# An antibody Fv against a Providencia winged helix-turn-helix protein

This site on a winged helix-turn-helix domain-containing protein from Providencia places aspartates and a lysine beside exposed leucines and loop backbone. A binder must cover the nonpolar surface without leaving nearby charges and hydrogen-bonding groups unpartnered.

Target sequence: MSKIQQVIFDDTILYDKESAKIINLLNTNEVATLTVPANECLSIVLKNSPEVTTQKQLFHEVWEAHGIPINSNTFYQNISIIRKAFKQLGYTPDVLITIPRRGIVISKNIDIKKVKNHHLSEKNHWQLSKNH

Starting Fv: VH: DVQLQESGPSLVKPSQTLSLTCSVTGDSLSRKAWSWIRKFPGNRLEYMGYVSSNGKTYYNPSLKSRISITRDTSKNQYYLDLNSVTTEDTATYYCANFLGDYWGQGTLVTVSA VL: DIVLTQSPATLSVTPGNSVSLSCRASQSIDFFLHWYQQKSHESPRLLIKYASALQSGIPSRFSGSGSGTDFTLSINSVETEDFGMYFCQQNYQGTITFGGGTKLEIK

Structure prediction before any mutation:
Amino acid sequence: MSKIQQVIFDDTILYDKESAKIINLLNTNEVATLTVPANECLSIVLKNSPEVTTQKQLFHEVWEAHGIPINSNTFYQNISIIRKAFKQLGYTPDVLITIPRRGIVISKNIDIKKVKNHHLSEKNHWQLSKNH
Amino acid sequence: DVQLQESGPSLVKPSQTLSLTCSVTGDSLSRKAWSWIRKFPGNRLEYMGYVSSNGKTYYNPSLKSRISITRDTSKNQYYLDLNSVTTEDTATYYCANFLGDYWGQGTLVTVSA
Amino acid sequence: DIVLTQSPATLSVTPGNSVSLSCRASQSIDFFLHWYQQKSHESPRLLIKYASALQSGIPSRFSGSGSGTDFTLSINSVETEDFGMYFCQQNYQGTITFGGGTKLEIK
């Protein structure tokens, strides 16, 4: 399965949760890989969009539920990893909006499409992103 | 609802520059990539190029030194300039987003003396 | 550069029958292949992205398959409104080209 874990941003960026990669659809040689915690944060925020994902939920689901302590400094470092990866691929809009003392939400100014296809999990899809 | 509309001359003389405008409503040039595509007599399509959300361009190598795609985000318009045209540049010119989710109606440009 | 070869150039079919249109790439383009339809006096219409992702508003009788170098657009039970030109296009690794097209016409 199964759960479709791929999201397209403004028709120009593809996010694949399974491989933790983001790909520039304008030039598919350009790929960035997220760290495990950053990937989990992004996927949860996307799942909850358009609603704000609370910092408490992210701390719990990404770290504390796995016995890993977390603080705000390390948390925001992982948010920065996500932002930097999108900027590295030439995506200039801010994908994530921090709501002070509340959490993280996907910017409402971004066109987001979930990709529903089992064929996108075939090796050709993500093997291509490794061959820059 | 996204709409694209081409405008510009329908007749251009050889050696001149073909200049077209695409006006976009319902979406922003700052977020996506926006393209020019042409259809020759005989039903052959050519992807000419695009301008991306950060202003970077892609140009088909066959057109490389003759083509320029620019934009004005304040007017939500982007432009095609094709230099040194010949009769072989006679085609219907379309604007579209990167993969053609939306297309303009197309404009026929004839290059003739 | 990457060449897309579409075959046949013309395909004649009686409405109600099924057809398959071929697009072959000169090198692997993985799944970065898209299909368009263009009827007389109309702008092109996107049917399928990324080999097999059917676009919203496109009838389910259209489907796409393939990866690597060989791609197929299938139309089950062709209807009269399906006649016209069909093009494939690739965007592999910073290059973008169209195939030469297949004309689907009434038999």
């Amino acid at each position: 399965m199964s759960k479709i874990q791929q999201v397209i941003f403004d028709d120009t960026i593809l996010y694949d949760k399974e491989s933790a990669k983001i790909i520039n659809l304008l030039n598919t040689n350009e790929v960035a890989t997220l760290t495990v915690p950053a990937n989990e944060c992004l996927s949860i925020v996307l799942k909850n969009s358009p609603e704000v994902t609370t910092q408490k939920q992210l701390f719990h689901e990404v770290w504390e539920a796995h016995g890993i302590p977390i603080n705000s400094n390390t948390f925001y470092q992982n948010i920065s990893i996500i932002r930097k990866a999108f900027k590295q691929l030439g995506y200039t809009p801010d994908v994530l909006i921090t709501i002070p003392r509340r959490g993280i939400v996907i910017s409402k100014n971004i066109d987001i499409k979930k990709v529903k296809n089992h064929h996108l999990s075939e090796k050709n899809h993500w093997q291509l992103s490794k061959n820059h | 609802d996204v709409q694209l509309q081409e405008s510009g001359p329908s007749l251009v003389k050889p050696s001149q520059t073909l200049s077209l405008t695409c006006s976009v409503t319902g979406d922003s040039l700052s977020r996506k990539a926006w393209s020019w595509i042409r259809k020759f007599p005989g039903n052959r399509l050519e992807y000419m190029g695009y301008v991306s959300s950060n202003g970077k361009t892609y140009y088909n190598p066959s057109l490389k030194s003759r083509i320029s795609i620019t934009r004005d985000t304040s007017k939500n318009q982007y432009y095609l300039d094709l230099n040194s045209v010949t009769t072989e540049d006679t085609a219907t010119y379309y604007c579209a987003n990167f993969l053609g989710d939306y297309w303009g109606q197309g404009t026929l440009v004839t290059v003739s003396a | 550069d990457i060449v897309l070869t579409q075959s046949p150039a013309t395909l004649s079919v009686t409405p109600g029958n099924s057809v398959s249109l071929s697009c072959r790439a000169s090198q692997s383009i993985d799944f970065f292949l898209h299909w368009y339809q263009q009827k007389s006096h109309e702008s092109p219409r996107l049917l399928i992205k990324y080999a097999s992702a059917l676009q919203s508003g496109i009838p389910s009788r259209f489907s796409g398959s393939g990866s690597g170098t060989d791609f197929t657009l299938s139309i089950n039970s062709v209807e009269t409104e399906d006649f016209g030109m069909y093009f494939c296009q690739q965007n592999y690794q910073g290059t973008i080209t169209f195939g030469g097209g297949t004309k689907l016409e009434i038999k």

All structures are modelled, and every effect comes from comparing predicted interfaces rather than from measurement. Binder residues carry H: for heavy or L: for light and are numbered sequentially along each chain; target residues have no prefix. Each trial modifies the parent sequence, meaning the best design so far.

## The light-chain loops

Trial 1 combines L:Asp30 to Trp with L:Tyr92 to Leu. The aspartate grazes Asn124, and the tyrosine grazes Thr28 and Leu128. With these substitutions, the binder is predicted to grip the target worse. Both new residues meet Trp126, the tryptophan also covers Leu120, and the leucine backbone bonds to Thr28. However, the binder shifts and H:Lys32 loses its Asp11 salt bridge, which may outweigh these gains.

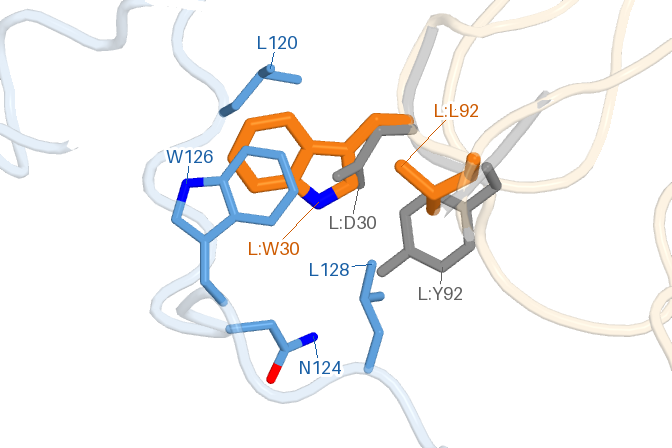
L:Asp30 to Trp and L:Tyr92 to Leu, with old side chains in gray overlaid on the new pose, new ones in orange, and target Leu120, Asn124, Trp126 and Leu128 in blue. Throughout, dashed lines are the polar contacts of just the one model drawn; some don't hold up in repeat predictions, and the text doesn't count them.

In trial 2, L:Phe32 to Val replaces a ring against Thr28, and L:Asn91 to Tyr replaces an amide bonded to the Leu25 backbone. The prediction is a far poorer binder than the parent sequence. No reliable binding geometry emerges, so contacts cannot explain the loss.

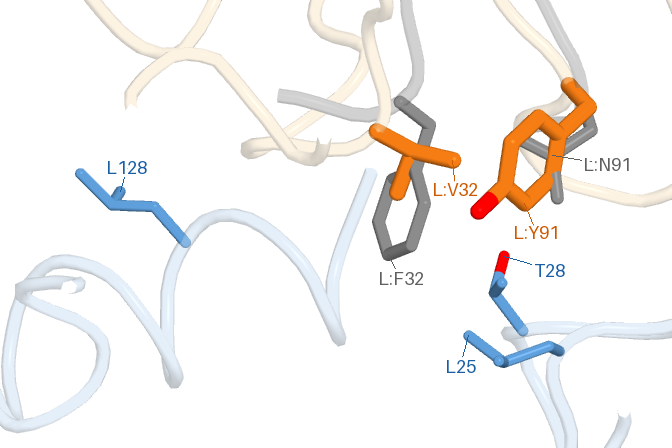
L:Phe32 to Val and L:Asn91 to Tyr, with Leu25 and Thr28.

## The heavy-chain loops

Trial 3 examines H:Tyr50 to Trp and H:Phe98 to Val. The tyrosine rests on Leu26 and hydrogen-bonds to its backbone, while the phenylalanine covers Leu25 and Leu26. Predicted binding is greatly diminished. The binder's placement becomes uncertain, perhaps because these leucines need closely fitted partners.

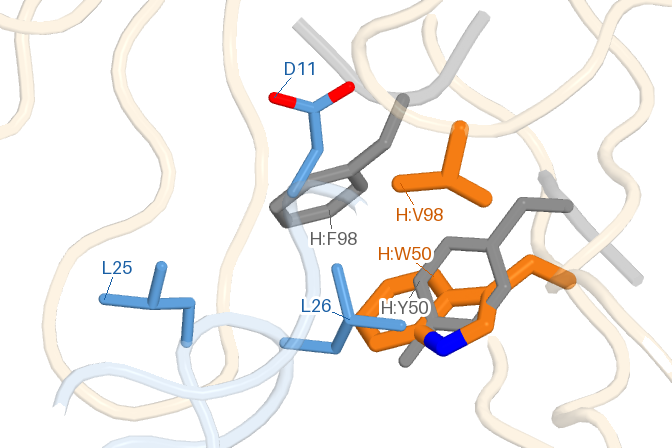
H:Tyr50 to Trp and H:Phe98 to Val, with Leu25 and Leu26.

Trial 4 changes H:Ala33 to Tyr and L:Phe31 to Gln, whose original side chains contact Leu26 and Leu120, respectively. Modelled engagement wanes sharply. No dependable complex results; crowding by the tyrosine is one possible cause.

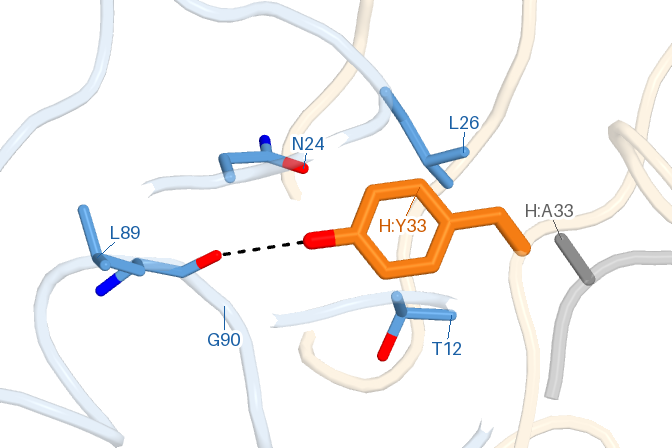
H:Ala33 to Tyr, with Thr12, Asn24 and Leu26.

Trial 5 pairs H:Arg31 to Asn with H:Lys32 to His. The arginine forms a salt bridge with Asp10, as the lysine does with Asp11 and Asp111. With this pair, the binder is expected to grip far worse. Its position is unresolved, plausibly because the acidic patch loses its positive partners.

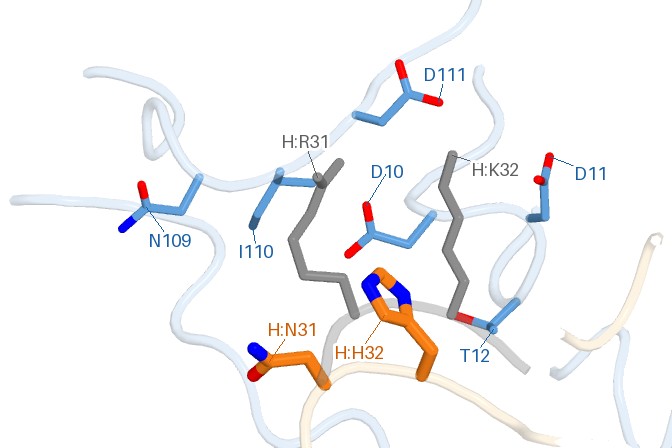
H:Arg31 to Asn and H:Lys32 to His, with Asp10, Asp11 and Asp111.

## Around Lys113 and the Leu25 to Asn29 loop

In trial 6, L:Lys49 to His alters a framework charge near Lys113, and L:Gln93 to Gly alters a residue bonded to Thr28 and Asn29. The model suggests a better binder, which becomes the parent sequence. The histidine brushes Ile8, and the glycine bonds to Thr28 backbone to backbone. In the shifted pose, H:Asn97 bonds to Asp11, although H:Lys32 loses its salt bridge there. Reduced charge repulsion, a closer backbone fit, or both may account for the gain.

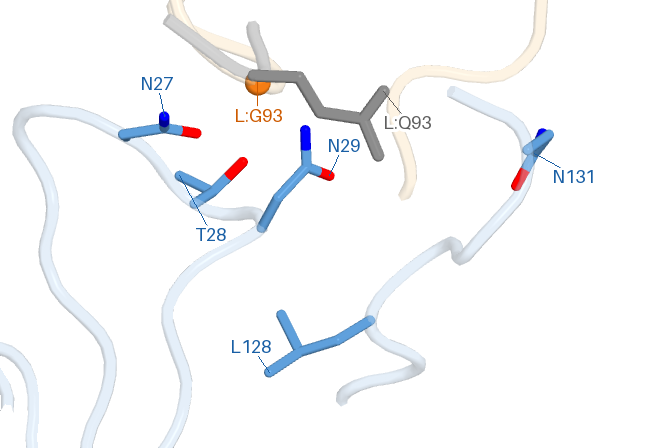
L:Gln93 to Gly, with Asn27, Thr28 and Asn29.

Trial 7 examines H:Tyr50 to Lys and H:Phe98 to Leu, replacing the rings over the Leu25 and Leu26 patch. Computed binding is greatly diminished. The replacements keep the same partners, including the Leu26 backbone, so the contacts offer no clear explanation. Broad, rigid rings may simply fit these leucines better.

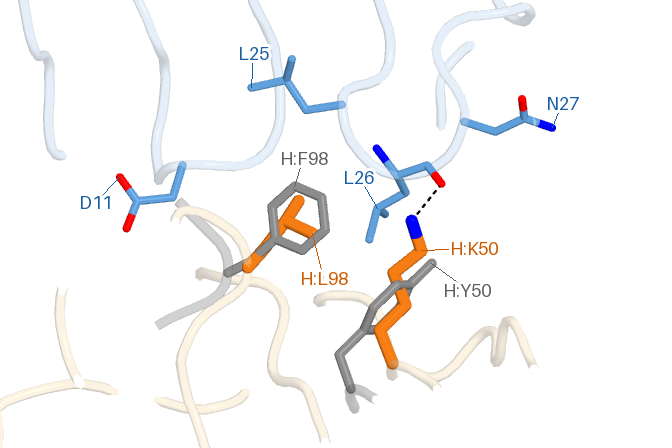
H:Tyr50 to Lys and H:Phe98 to Leu, with Leu25 and Leu26.

Trial 8 changes H:Ser52 to Thr and H:Leu99 to Pro. The serine skims Leu26, while the leucine contacts Ile8, Asp11 and Lys113. Predicted engagement wanes. Threonine settles against Leu26, but proline retains only Asp11, and H:Asn97 loses its hydrogen bond as the pose shifts. Proline may constrain this loop unfavorably.

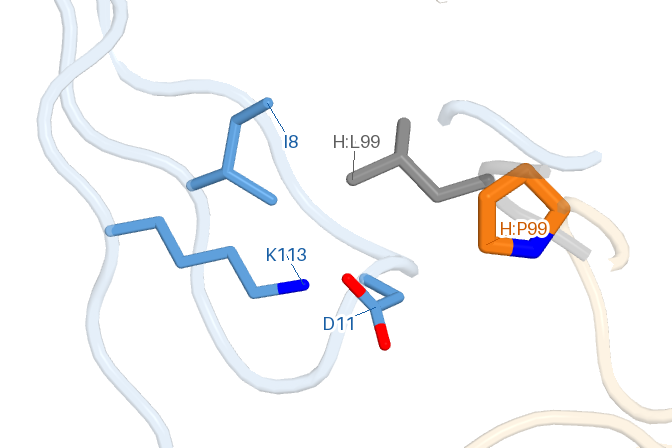
H:Leu99 to Pro, with Ile8, Asp11 and Lys113.

## The strand surface and acidic patch

Trial 9 combines H:Leu99 to Thr, at that same leucine, with L:Phe31 to Tyr, where the ring now lacks a steady partner. With these substitutions, the binder is predicted to grip better, and both enter the parent sequence. Threonine contacts Asp11, while tyrosine lies against Leu14 and hydrogen-bonds to Asp16. A hydroxyl-bearing ring plausibly suits this mixed surface, though the polar threonine may also help.

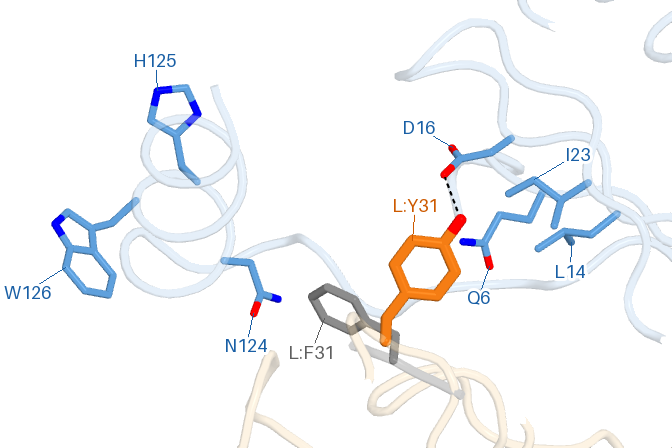
L:Phe31 to Tyr, with Leu14, Asp16 and Ile23.

Trial 10 pairs H:Lys32 to Arg with H:Thr99 to Leu. Both original residues touch Asp11, and the lysine also contacts Asp10 and pairs with Asp111. The prediction is a far poorer binder. Arginine bridges Asp11 and Asp111 but approaches Lys113, and leucine regains Ile8. Repulsion from Lys113, or a shift that breaks the L:Tyr31 bond to Asp16, may be responsible.

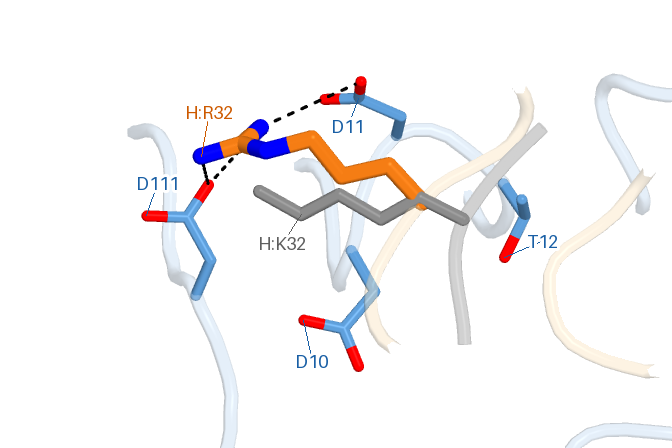
H:Lys32 to Arg, with Asp10, Asp11 and Asp111.

Trial 11 examines H:Tyr50 to Lys and H:Asn97 to Gly, at residues bonded to the Leu26 backbone and Asp11, respectively. Modelled binding is greatly diminished. Lysine preserves the Leu26 contacts, but glycine has no stable partner, and the shifted H:Arg31 loses Asp10. A poorer fit at the acidic patch probably contributes.

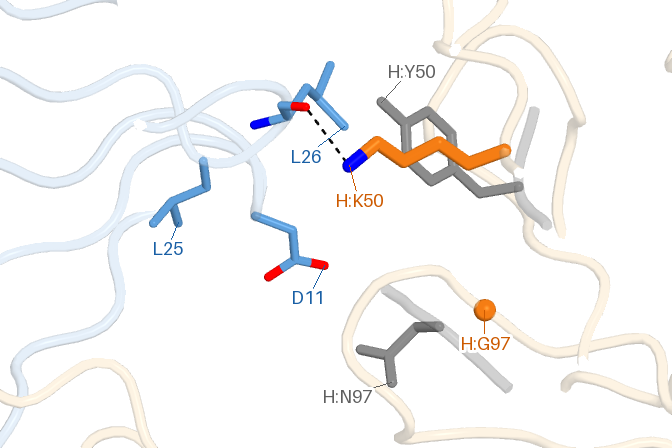
H:Tyr50 to Lys and H:Asn97 to Gly, with Asp11 and Leu26.

In trial 12, H:Lys32 to Phe replaces the charged partner of Asp111, and L:Ala53 to His enlarges a residue grazing Val115, Lys116 and Asn117. Computed engagement wanes sharply. Histidine bonds to Gln6 and Asn117, but the binder shifts and loses its Asp16 bond. Phenylalanine lies among aspartates without balancing their charge, a likely penalty.

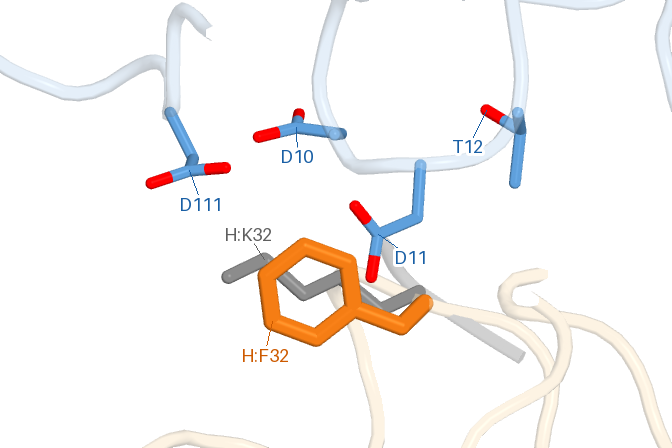
H:Lys32 to Phe, with Asp10, Asp11 and Asp111.

## The Asp10 and Thr28 sides of the interface

Trial 13 changes H:Arg31 to Tyr and L:Phe32 to Asn. The arginine engages Asp10, Pro93 and the Asn109 backbone; the phenylalanine covers Ile23, Leu25 and Thr28. With this pair, the binder is expected to grip far worse. No trustworthy pose emerges, possibly reflecting the loss of both charge pairing and nonpolar cover.

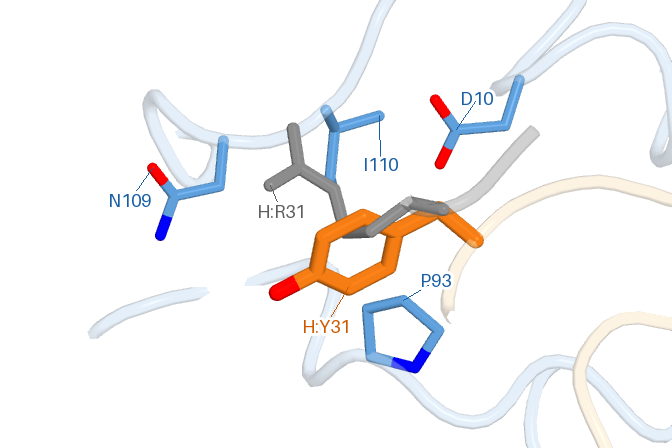
H:Arg31 to Tyr, with Asp10, Pro93 and Asn109.

Trial 14 combines H:Asp101 to Glu with L:Asn91 to Arg. The aspartate pairs with Lys113 near Asp11, and the asparagine bonds to the Leu25 backbone. Predicted binding is on par with the parent sequence, which is retained. Glutamate preserves the salt bridge, while arginine only brushes Thr28. L:Tyr31 loses its Asp16 bond but gains Leu120, so gains and losses may balance.

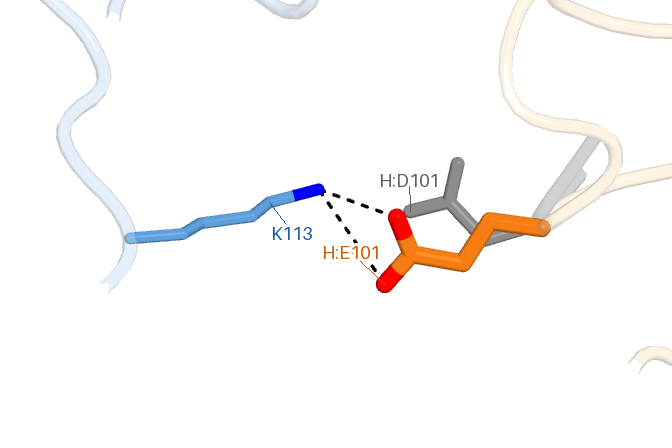
H:Asp101 to Glu, with Lys113.

Trial 15 examines H:Asn97 to Arg and L:Gly93 to Tyr, at the hydrogen-bond partners of Asp11 and Thr28, respectively. Computed binding is greatly diminished. Arginine pairs with Asp11 but nears Lys113, and tyrosine lies against Thr28 and Asn29. The shifted pose keeps a hydrogen bond to Thr28 but lacks the backbone-to-backbone pairing and the Asp16 bond. Repulsion and added bulk may both matter.

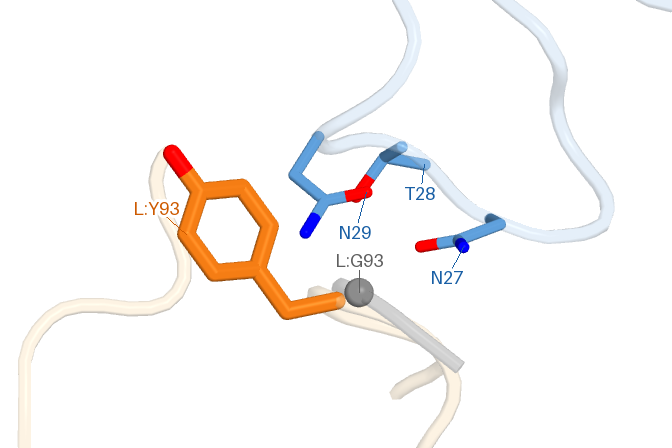
L:Gly93 to Tyr, with Asn27, Thr28 and Asn29.

Trial 16 changes H:Ala33 to Leu and L:Phe32 to His. The alanine skims Thr12 and Leu26, and the phenylalanine covers Ile23, Leu25 and Thr28. Modelled engagement wanes sharply. Leucine reaches Asp11 and Leu26, but histidine only grazes Ile23 and Thr28, and H:Arg31 loses Asp10 and Asn109. The new packing apparently cannot repay these losses.

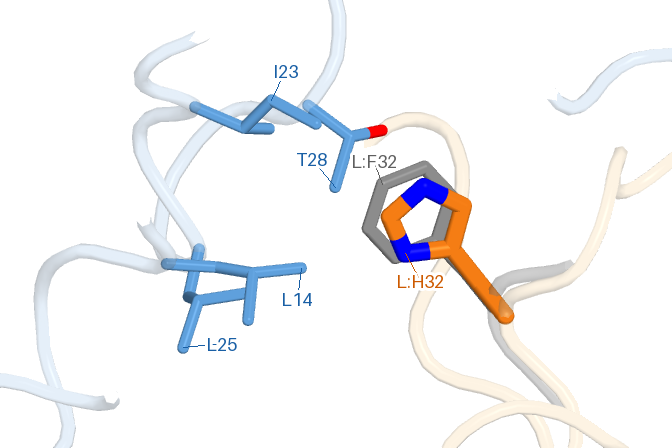
L:Phe32 to His, with Ile23, Leu25 and Thr28.

In trial 17, H:Arg31 to Gly removes the side chain contacting Asp10, Pro93 and Asn109, while L:Ser52 to Gly trims one brushing Asn117. With both, the binder is predicted to grip worse. H:Gly31 merely skims Asp10 and Thr12, as L:Gly52 does Asn117 and His119. The missing salt bridge is a likely cause.

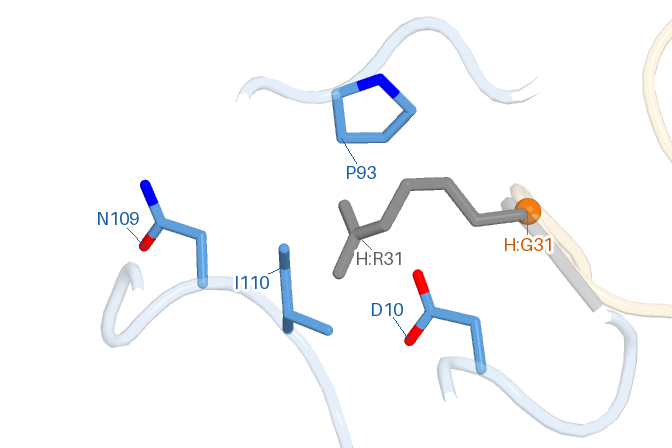
H:Arg31 to Gly, with Asp10, Pro93 and Asn109.

## The whole interface

The best design comes from trial 9 and carries L:Lys49 to His, L:Gln93 to Gly, H:Leu99 to Thr and L:Phe31 to Tyr. It is predicted to bind far better than the starting Fv, through a confidently modelled interface.

Final Fv: VH: DVQLQESGPSLVKPSQTLSLTCSVTGDSLSRKAWSWIRKFPGNRLEYMGYVSSNGKTYYNPSLKSRISITRDTSKNQYYLDLNSVTTEDTATYYCANFTGDYWGQGTLVTVSA VL: DIVLTQSPATLSVTPGNSVSLSCRASQSIDYFLHWYQQKSHESPRLLIHYASALQSGIPSRFSGSGSGTDFTLSINSVETEDFGMYFCQQNYGGTITFGGGTKLEIK

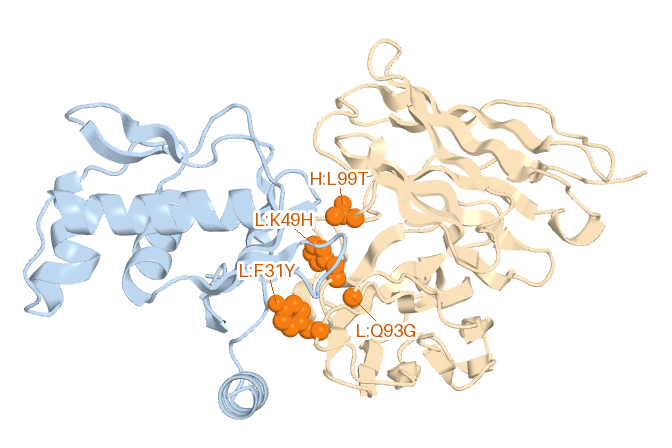
The final complex, with the target in pale blue, the binder in pale orange and substituted side chains as orange spheres.

Because the substitutions come in pairs, preferences at single positions remain inferences. At the acidic patch, the predictions favor positive H:Arg31 and H:Lys32 opposite Asp10 and Asp111, with neutral, polar H:Asn97 and H:Thr99 beside Asp11. Near Lys113, they favor an acid at H:101 and histidine over lysine at L:49.

Across the nonpolar surface, they favor aromatic rings: H:Tyr50 and H:Phe98 over Leu26, L:Phe32 and L:Tyr50 around Leu25, and L:Tyr31 spanning Leu14 and Asp16. Small residues appear to suit H:33 and L:93, where glycine meets the Thr28 backbone. The predictions argue against enlarging those small residues, trading the rings for smaller or flexible side chains, removing the positive partners of the aspartates, or placing arginine near Lys113.